How can a binder grip a surface that is both greasy and charged? This site on the Rho-binding antiterminator from Cyanobacteriota places helical alanine and leucine side chains beside acidic and amide groups, which are costly to bury without a partner.

The target: MDDYYLVDCGFHDQLEALATLRQICQISYRTVTGEVVEVQDQIVDVYAANHADFLKLKNGTEIRLDRLISVNGNPTRLAS

The starting nanobody: EVQLQASGGGFVQPGGSLRLSCAASGSTIRNKFIGWFRQAPGKEREFVSAISSAEYDTSYYADSVKGRFTISRDNSKNTVYLQMNSLRAEDTATYYCAPVLSTRGGGGYAYWGQGTQVTVSS

Here is the predicted structure of the unmutated complex.
């Protein structure tokens, strides 16, 4: 397992709010093999597991938050 | 804790315009995700529009209001606005503003203040 880097608290809060609103989001992320994927879907959960934070999409995809590139045009920000 | 107060409602003819204000006190709205919701008598409260914190600068709209309503933020006045144009009878409701909160934290419903009445009738 590679190291997990916390995302900025404000970015995390935005994801939680989007999950509450159930809005279709434009999401760009990097897979474990390094490929960039883009998807349009709802965030249905934001959760912690194994000392990392994840989001879950309505289509069933689960993304570790530090692999997110952008959500709705807003780049992912890591905690400093 | 932030306290939000909606105002600016009134009576207007179909096709008219109103601007609602959501004034905050107790803390800044700069880092808050703020939403507008509405409820007509006998109906469930529904999402109208929301604006992310200032850093993310993203606005969201229910399909029924897209192209007619515009949400904006003025951090210097600690206020969120909802500009409502091309109003229709079905927009008649009490309008509320509230912080958008996480459902996992047990706060599934935001703390609702008093609303402002919008009545669209000919």
């Amino acid at each position: 397992m590679d190291d997990y880097y916390l995302v900025d608290c404000g970015f995390h809060d935005q994801l939680e709010a989007l999950a509450t609103l159930r809005q279709i989001c434009q999401i760009s992320y990097r897979t474990v093999t390094g490929e960039v994927v883009e998807v349009q879907d709802q965030i249905v959960d934001v959760y912690a597991a194994n000392h990392a934070d994840f989001l879950k999409l309505k289509n069933g995809t689960e993304i570790r938050l530090d692999r997110l590139i952008s959500v709705n045009g807003n780049p992912t920000r890591l905690a400093s | 804790e932030v306290q939000l107060q909606a105002s600016g409602g009134g009576f207007v003819q179909p096709g008219g315009s109103l601007r609602l204000s959501c004034a905050a006190s107790g803390s800044t709205i700069r880092n808050k995700f703020i939403g507008w919701f509405r409820q007509a008598p006998g109906k469930e409260r529904e999402f109208v529009s929301a604006i992310s914190s200032a850093e993310y600068d993203t606005s969201y709209y229910a399909d029924s209001v897209k192209g007619r309503f515009t949400i904006s933020r003025d951090n210097s006045k600690n206020t969120v606005y909802l500009q409502m144009n091309s109003l229709r009878a079905e927009d008649t409701a009490t309008y509320y503003c509230a912080p958008v909160l996480s459902t996992r934290g047990g706060g599934g419903y935001a703390y609702w203040g008093q609303g402002t009445q919008v009545t669209v009738s000919s």

Both chains are numbered sequentially, without an antibody scheme, and all substitutions are in the binder. Every structure and outcome here comes from computational prediction rather than measurement.

## Round 1

Tyr56 in CDR2 lies against target Gly10, Phe11, Gln14 and Asn74, hydrogen-bonding to Asp8 and the Phe11 backbone. In CDR3, Thr103 contacts target Thr20, while Ala110 has no steady partner. What does p.Tyr56Phe/p.Thr103Lys/p.Ala110Gly do?

Result: The variant outperforms the start in silico and becomes the working design. Phe56 keeps the packing without the hydroxyl's bonds, and Gly110 stays free. Lys103 reaches target Glu16, Val46 and Asp45, while binder Arg104 pairs with Asp13. Charge complementarity may help, though no substitution is isolated.

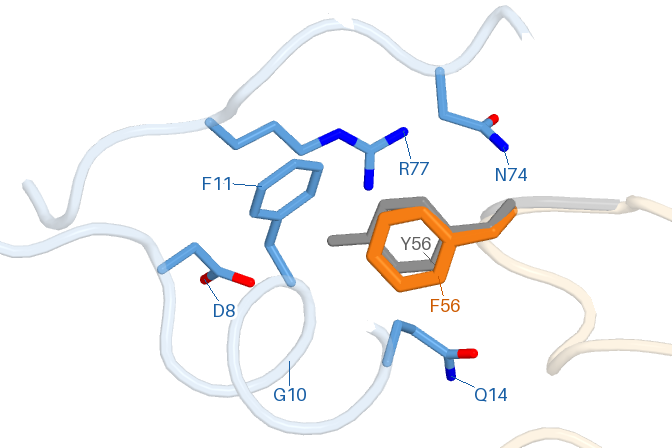
p.Tyr56Phe near target Asp8, Phe11 and Gln14, with the old side chain gray, the new orange and target residues blue. The close-ups each come from a single predicted structure, whose polar contacts are dashed; the discussion ignores those that don't recur across predictions.

## Round 2

Arg30 in CDR1 makes no steady target contact. Does p.Arg30Ser matter?

Result: It is predicted to be tolerated, with no gain, so Arg30 stays. Serine likewise finds no partner.

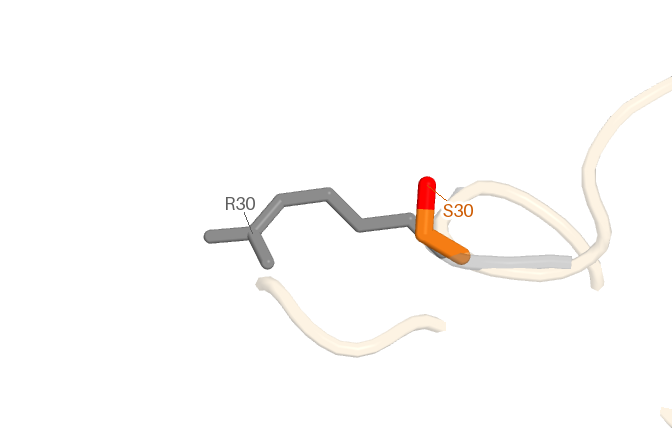
p.Arg30Ser, with no target residue near enough to draw.

## Round 3

Lys103 forms a salt bridge with target Asp45 and contacts Glu16 and Val46. What if p.Lys103Glu reverses its charge?

Result: The modelled interface deteriorates, and lysine stays. Glu103 turns to target Thr20 and Arg22, and binder Arg104 loses Asp13. The nearby target acids probably disfavor another carboxylate.

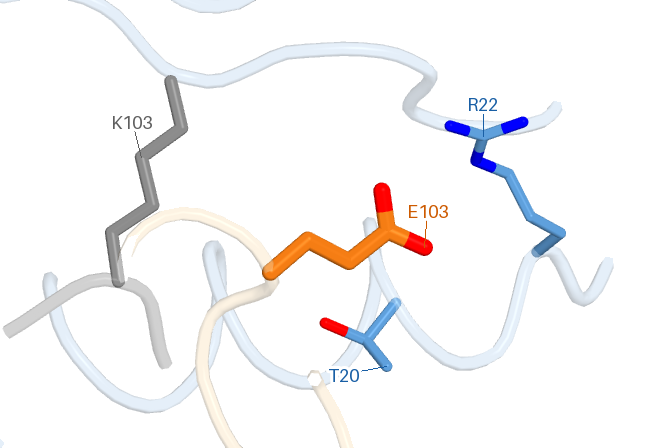
p.Lys103Glu beside target Thr20 and Arg22.

## Round 4

Phe33 in CDR1 covers target Ala17, Leu18 and Leu21; Ser53 in CDR2 grazes Gln14. How does p.Phe33Val/p.Ser53Ala fare?

Result: It underperforms in silico and is dropped. Val33 reaches only Ala17, while Ala53 still grazes Gln14. Uncompensated loss of hydrophobic packing may contribute.

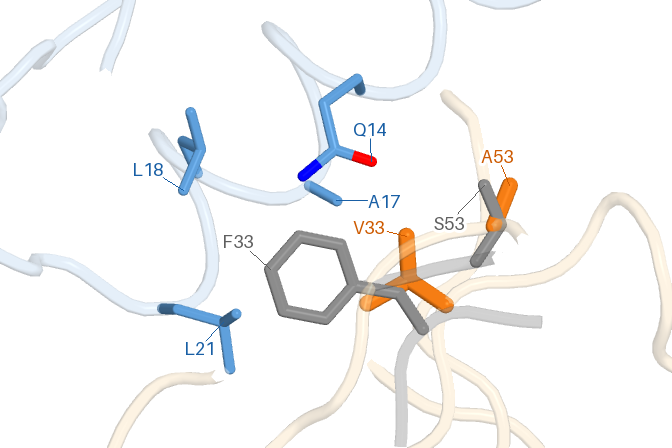
p.Phe33Val/p.Ser53Ala near target Gln14, Ala17, Leu18 and Leu21.

## Round 5

Phe56 rests on target Gly10, Phe11, Gln14 and Asn74. Is another hydrophobe, through p.Phe56Ile, equivalent?

Result: This variant is less likely to bind, by the model, so phenylalanine remains. Isoleucine keeps Gln14 and Asn74 but misses Gly10 and Phe11, suggesting that the ring's breadth matters.

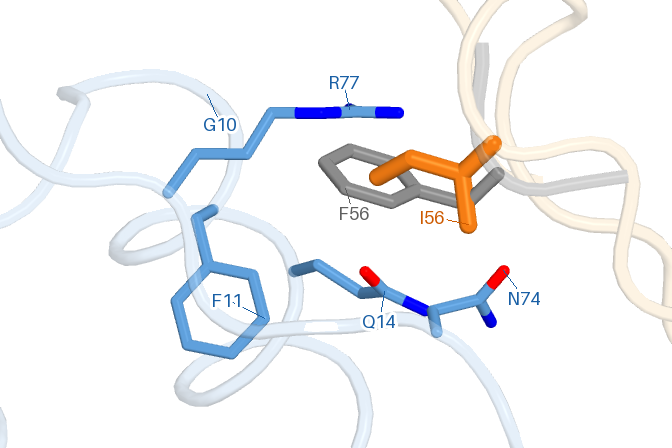
p.Phe56Ile facing target Gly10, Phe11, Gln14 and Asn74.

## Round 6

Arg104 forms a salt bridge with target Asp13. What follows from p.Arg104Ile?

Result: The substitution is predicted to be damaging and is discarded. Ile104 merely brushes target Glu16, and the lost charge pair is the likely cost.

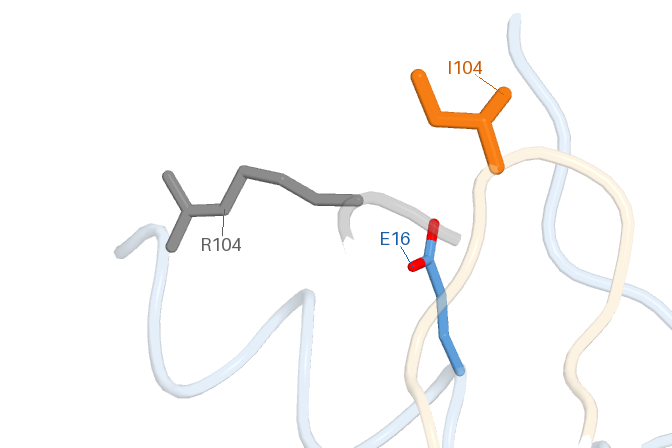
p.Arg104Ile beside target Glu16.

## Round 7

Phe56 again covers the patch around target Phe11, and Arg104 pairs with Asp13. What about p.Phe56Leu/p.Arg104Asp?

Result: The variant underperforms by a wide margin in silico and is dropped. The model cannot place it reliably, but losing the ring while bringing an acid toward Asp13 plausibly hurts.

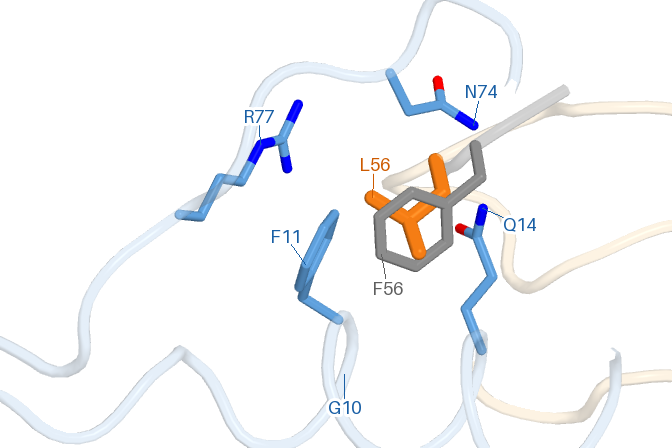
p.Phe56Leu with target Gly10, Phe11, Gln14 and Asn74.

## Round 8

Ser102 sits against target Asp13 and Glu16, and Phe56 against the Phe11 patch. How do histidines behave in p.Phe56His/p.Ser102His?

Result: The modelled interface deteriorates sharply; neither is kept. His102 hydrogen-bonds to Glu16, but His56 only skims target Asn74. A smaller, more polar ring may suit that patch poorly.

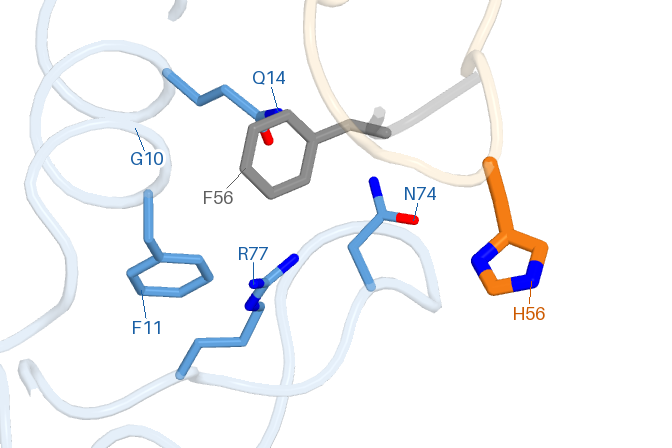
p.Phe56His with target Gly10, Phe11, Gln14 and Asn74.

## Round 9

Phe33 contacts the target's helical leucines, Phe56 its Phe11 patch and Arg104 its Asp13. What comes of p.Phe33Tyr/p.Phe56Ser/p.Arg104Ile?

Result: The combination is far less likely to bind, by the model, and is set aside. No trustworthy pose emerges. Ile104 is already unfavorable alone, and removing the ring at 56 probably compounds that.

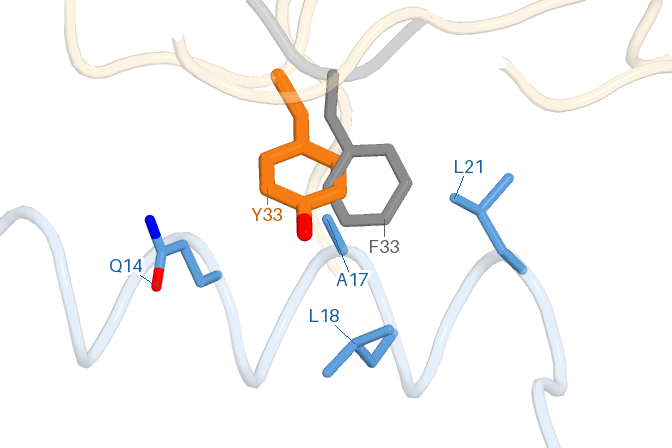
p.Phe33Tyr with target Gln14, Ala17, Leu18 and Leu21.

## Round 10

Thr58 in CDR2 touches target Asn72 and hydrogen-bonds to Asn74, while Phe33 covers Ala17, Leu18 and Leu21. Where does p.Phe33Thr/p.Thr58Glu lead?

Result: The pair is predicted to be advantageous and enters the working design. Glu58 hydrogen-bonds to target Gln14, Asn72 and Asn74, and binder Tyr60 switches its hydrogen bond from Asn72 to Gln14. Thr33, like valine earlier, reaches only Ala17. Amides are good donors to a carboxylate, so this network may offset the lost packing, though neither substitution is tested alone.

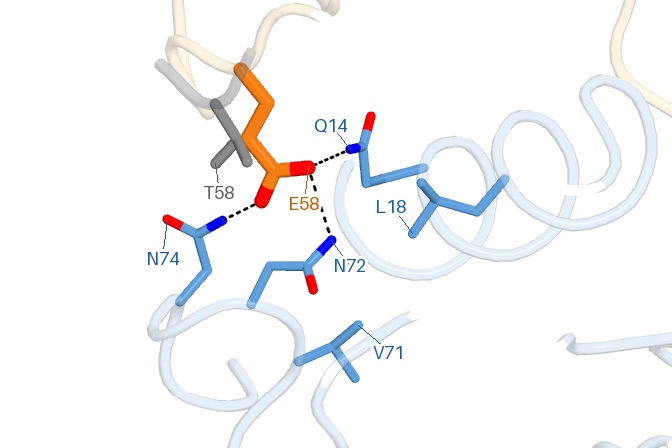
p.Thr58Glu among target Gln14, Asn72 and Asn74.

## Round 11

Thr33 rests on target Ala17, Ser52 grazes Gln14, and Ser102 now only brushes Asp13 and Glu16. What does p.Thr33Tyr/p.Ser52Asn/p.Ser102Gly bring?

Result: It greatly underperforms in silico and is discarded. Tyr33 adds contacts with target Gln14, Leu18 and Leu21, while Asn52 and Gly102 remain marginal. Binder Phe47 loses Leu21 and Phe56 loses Gly10, so the new contacts may come at the expense of the overall fit.

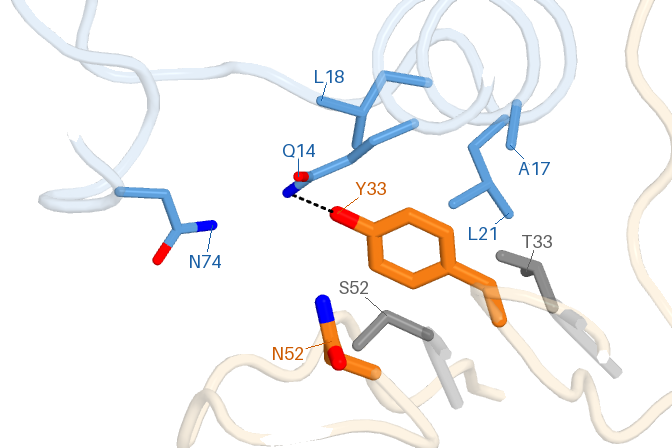
p.Thr33Tyr/p.Ser52Asn near target Gln14, Ala17, Leu18 and Leu21.

## Round 12

With Thr33 still on target Ala17 and Ser52 near Gln14, how does p.Thr33Ser/p.Ser52Asn compare?

Result: It is predicted to be severely damaging, yields no dependable pose and is dropped. Asn52 is shared with the previous round, making it a suspect without isolating it.

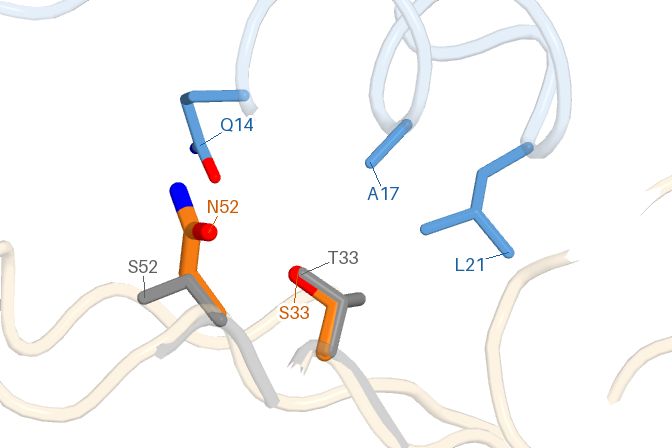
p.Thr33Ser/p.Ser52Asn with target Gln14, Ala17 and Leu21.

## Round 13

Ser53 now has no steady target partner. What does p.Ser53Pro change?

Result: The modelled interface improves, and proline joins the working design. Pro53 only grazes target Gln14, but binder Phe56 regains a backbone hydrogen bond to Asn74 and Tyr109 settles on Leu21. Proline may steady CDR2 in a useful shape.

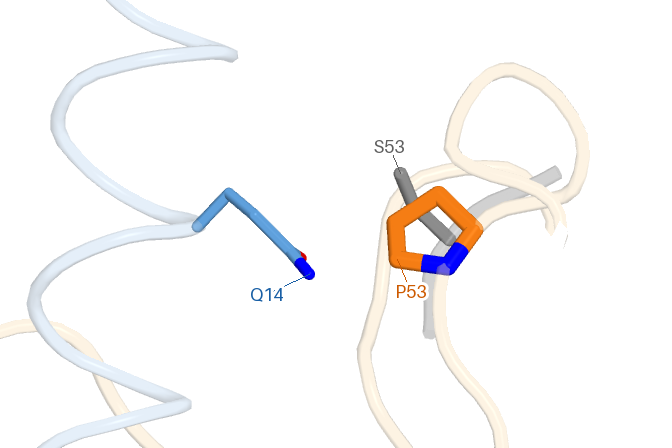
p.Ser53Pro beside target Gln14.

## Round 14

Ser102 brushes target Asp13 and Glu16. Tyr109 in CDR3 lies on Thr20 and Leu21, hydrogen-bonding to the Thr20 backbone. What happens with p.Ser102Tyr/p.Tyr109Leu?

Result: The variant underperforms in silico and is not kept. Tyr102 engages target Glu16, Ala19, Asp45 and Val46, but binder Lys103 loses Glu16 and Asp45, and Leu109 scarcely reaches Thr20. Although binder Arg104 picks up Asp45, the rearrangement seems a poor trade.

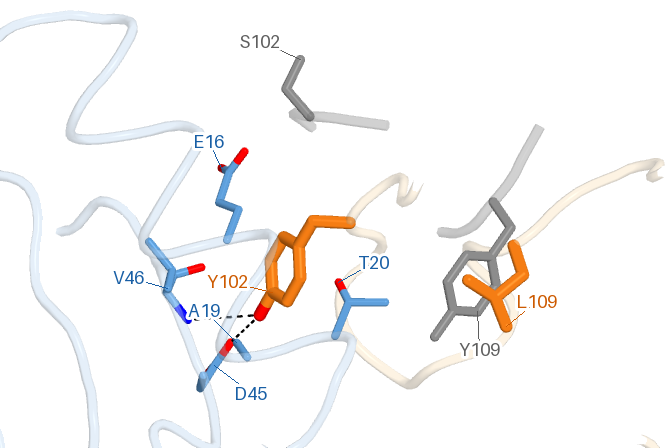
p.Ser102Tyr/p.Tyr109Leu near target Glu16, Thr20, Asp45 and Val46.

## Round 15

Pro53 grazes target Gln14, and Tyr109 contacts Thr20 and Leu21. What is the effect of p.Pro53Gly/p.Tyr109Phe?

Result: The pair is much less likely to bind, by the model, and is dropped. Phe109 keeps the packing without the hydrogen bond. Gly53 bonds to Gln14 through its backbone, but binder Glu58 loses Gln14 and Phe56 loses Gly10. A looser CDR2 is a plausible cause.

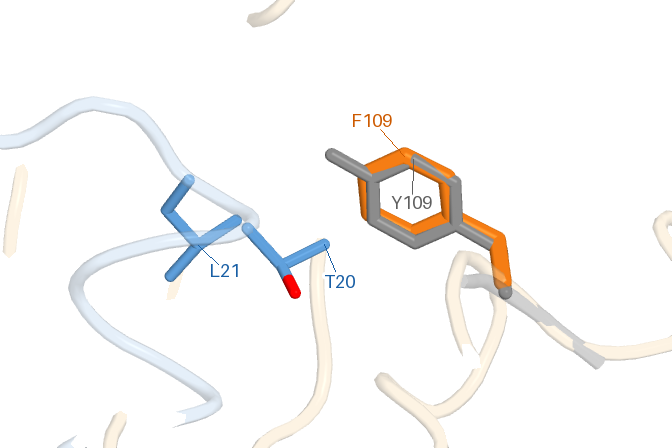
p.Tyr109Phe against target Thr20 and Leu21.

## Round 16

Lys103 engages target Glu16, Asp45 and Val46, while Tyr109 covers Thr20 and Leu21. How does p.Lys103Leu/p.Tyr109Glu fare?

Result: It is predicted to be tolerated, performing about equally, and the working design stands. Leu103 only brushes Thr20, and Glu109 has no steady partner. Binder Leu101 now lies against target Asp13, Glu16 and Ala17, perhaps compensating.

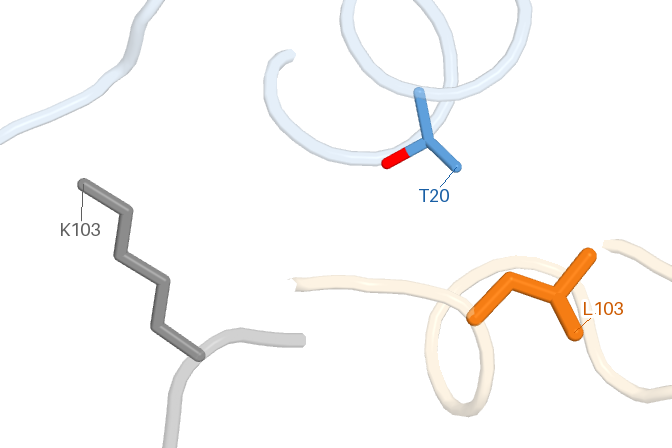
p.Lys103Leu beside target Thr20.

## What the target asks of a binder

The best design comes from round 13. It carries Thr33, Pro53, Phe56, Glu58, Lys103 and Gly110, has a confidently modelled interface and far outperforms the start in silico.

Its sequence: EVQLQASGGGFVQPGGSLRLSCAASGSTIRNKTIGWFRQAPGKEREFVSAISPAEFDESYYADSVKGRFTISRDNSKNTVYLQMNSLRAEDTATYYCAPVLSKRGGGGYGYWGQGTQVTVSS

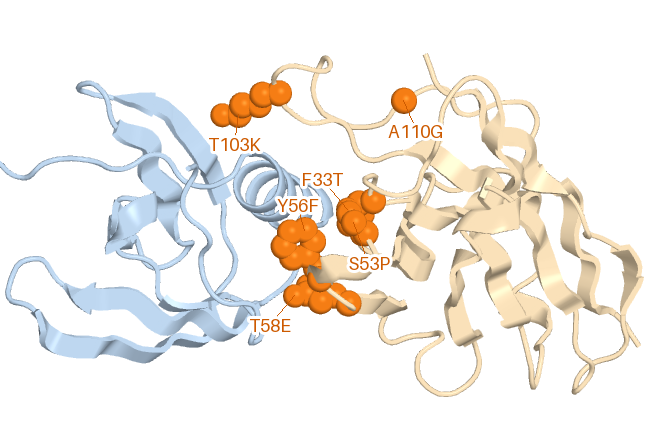
The final complex, target pale blue and binder pale orange, with side chains differing from the start as orange spheres.

The predictions favor a broad aromatic ring at binder position 56, over target Gly10 and Phe11, and proline at 53, probably for loop shape. Glutamate at 58, alongside threonine at 33, suits the target amides Gln14, Asn72 and Asn74. Binder Phe47, Ala50, Tyr60 and Val100, never varied here, supply nonpolar cover around target Leu21.

At the acidic edge, the model favors binder Arg104 opposite Asp13. Lys103 and Tyr109 also make contacts, but can be replaced together at little predicted cost.

The predictions argue against glutamate at 103, loss of the positive charge at 104, and smaller side chains at 56. Asparagine at 52 and glycine at 53 also warrant caution, although both appear only in combinations.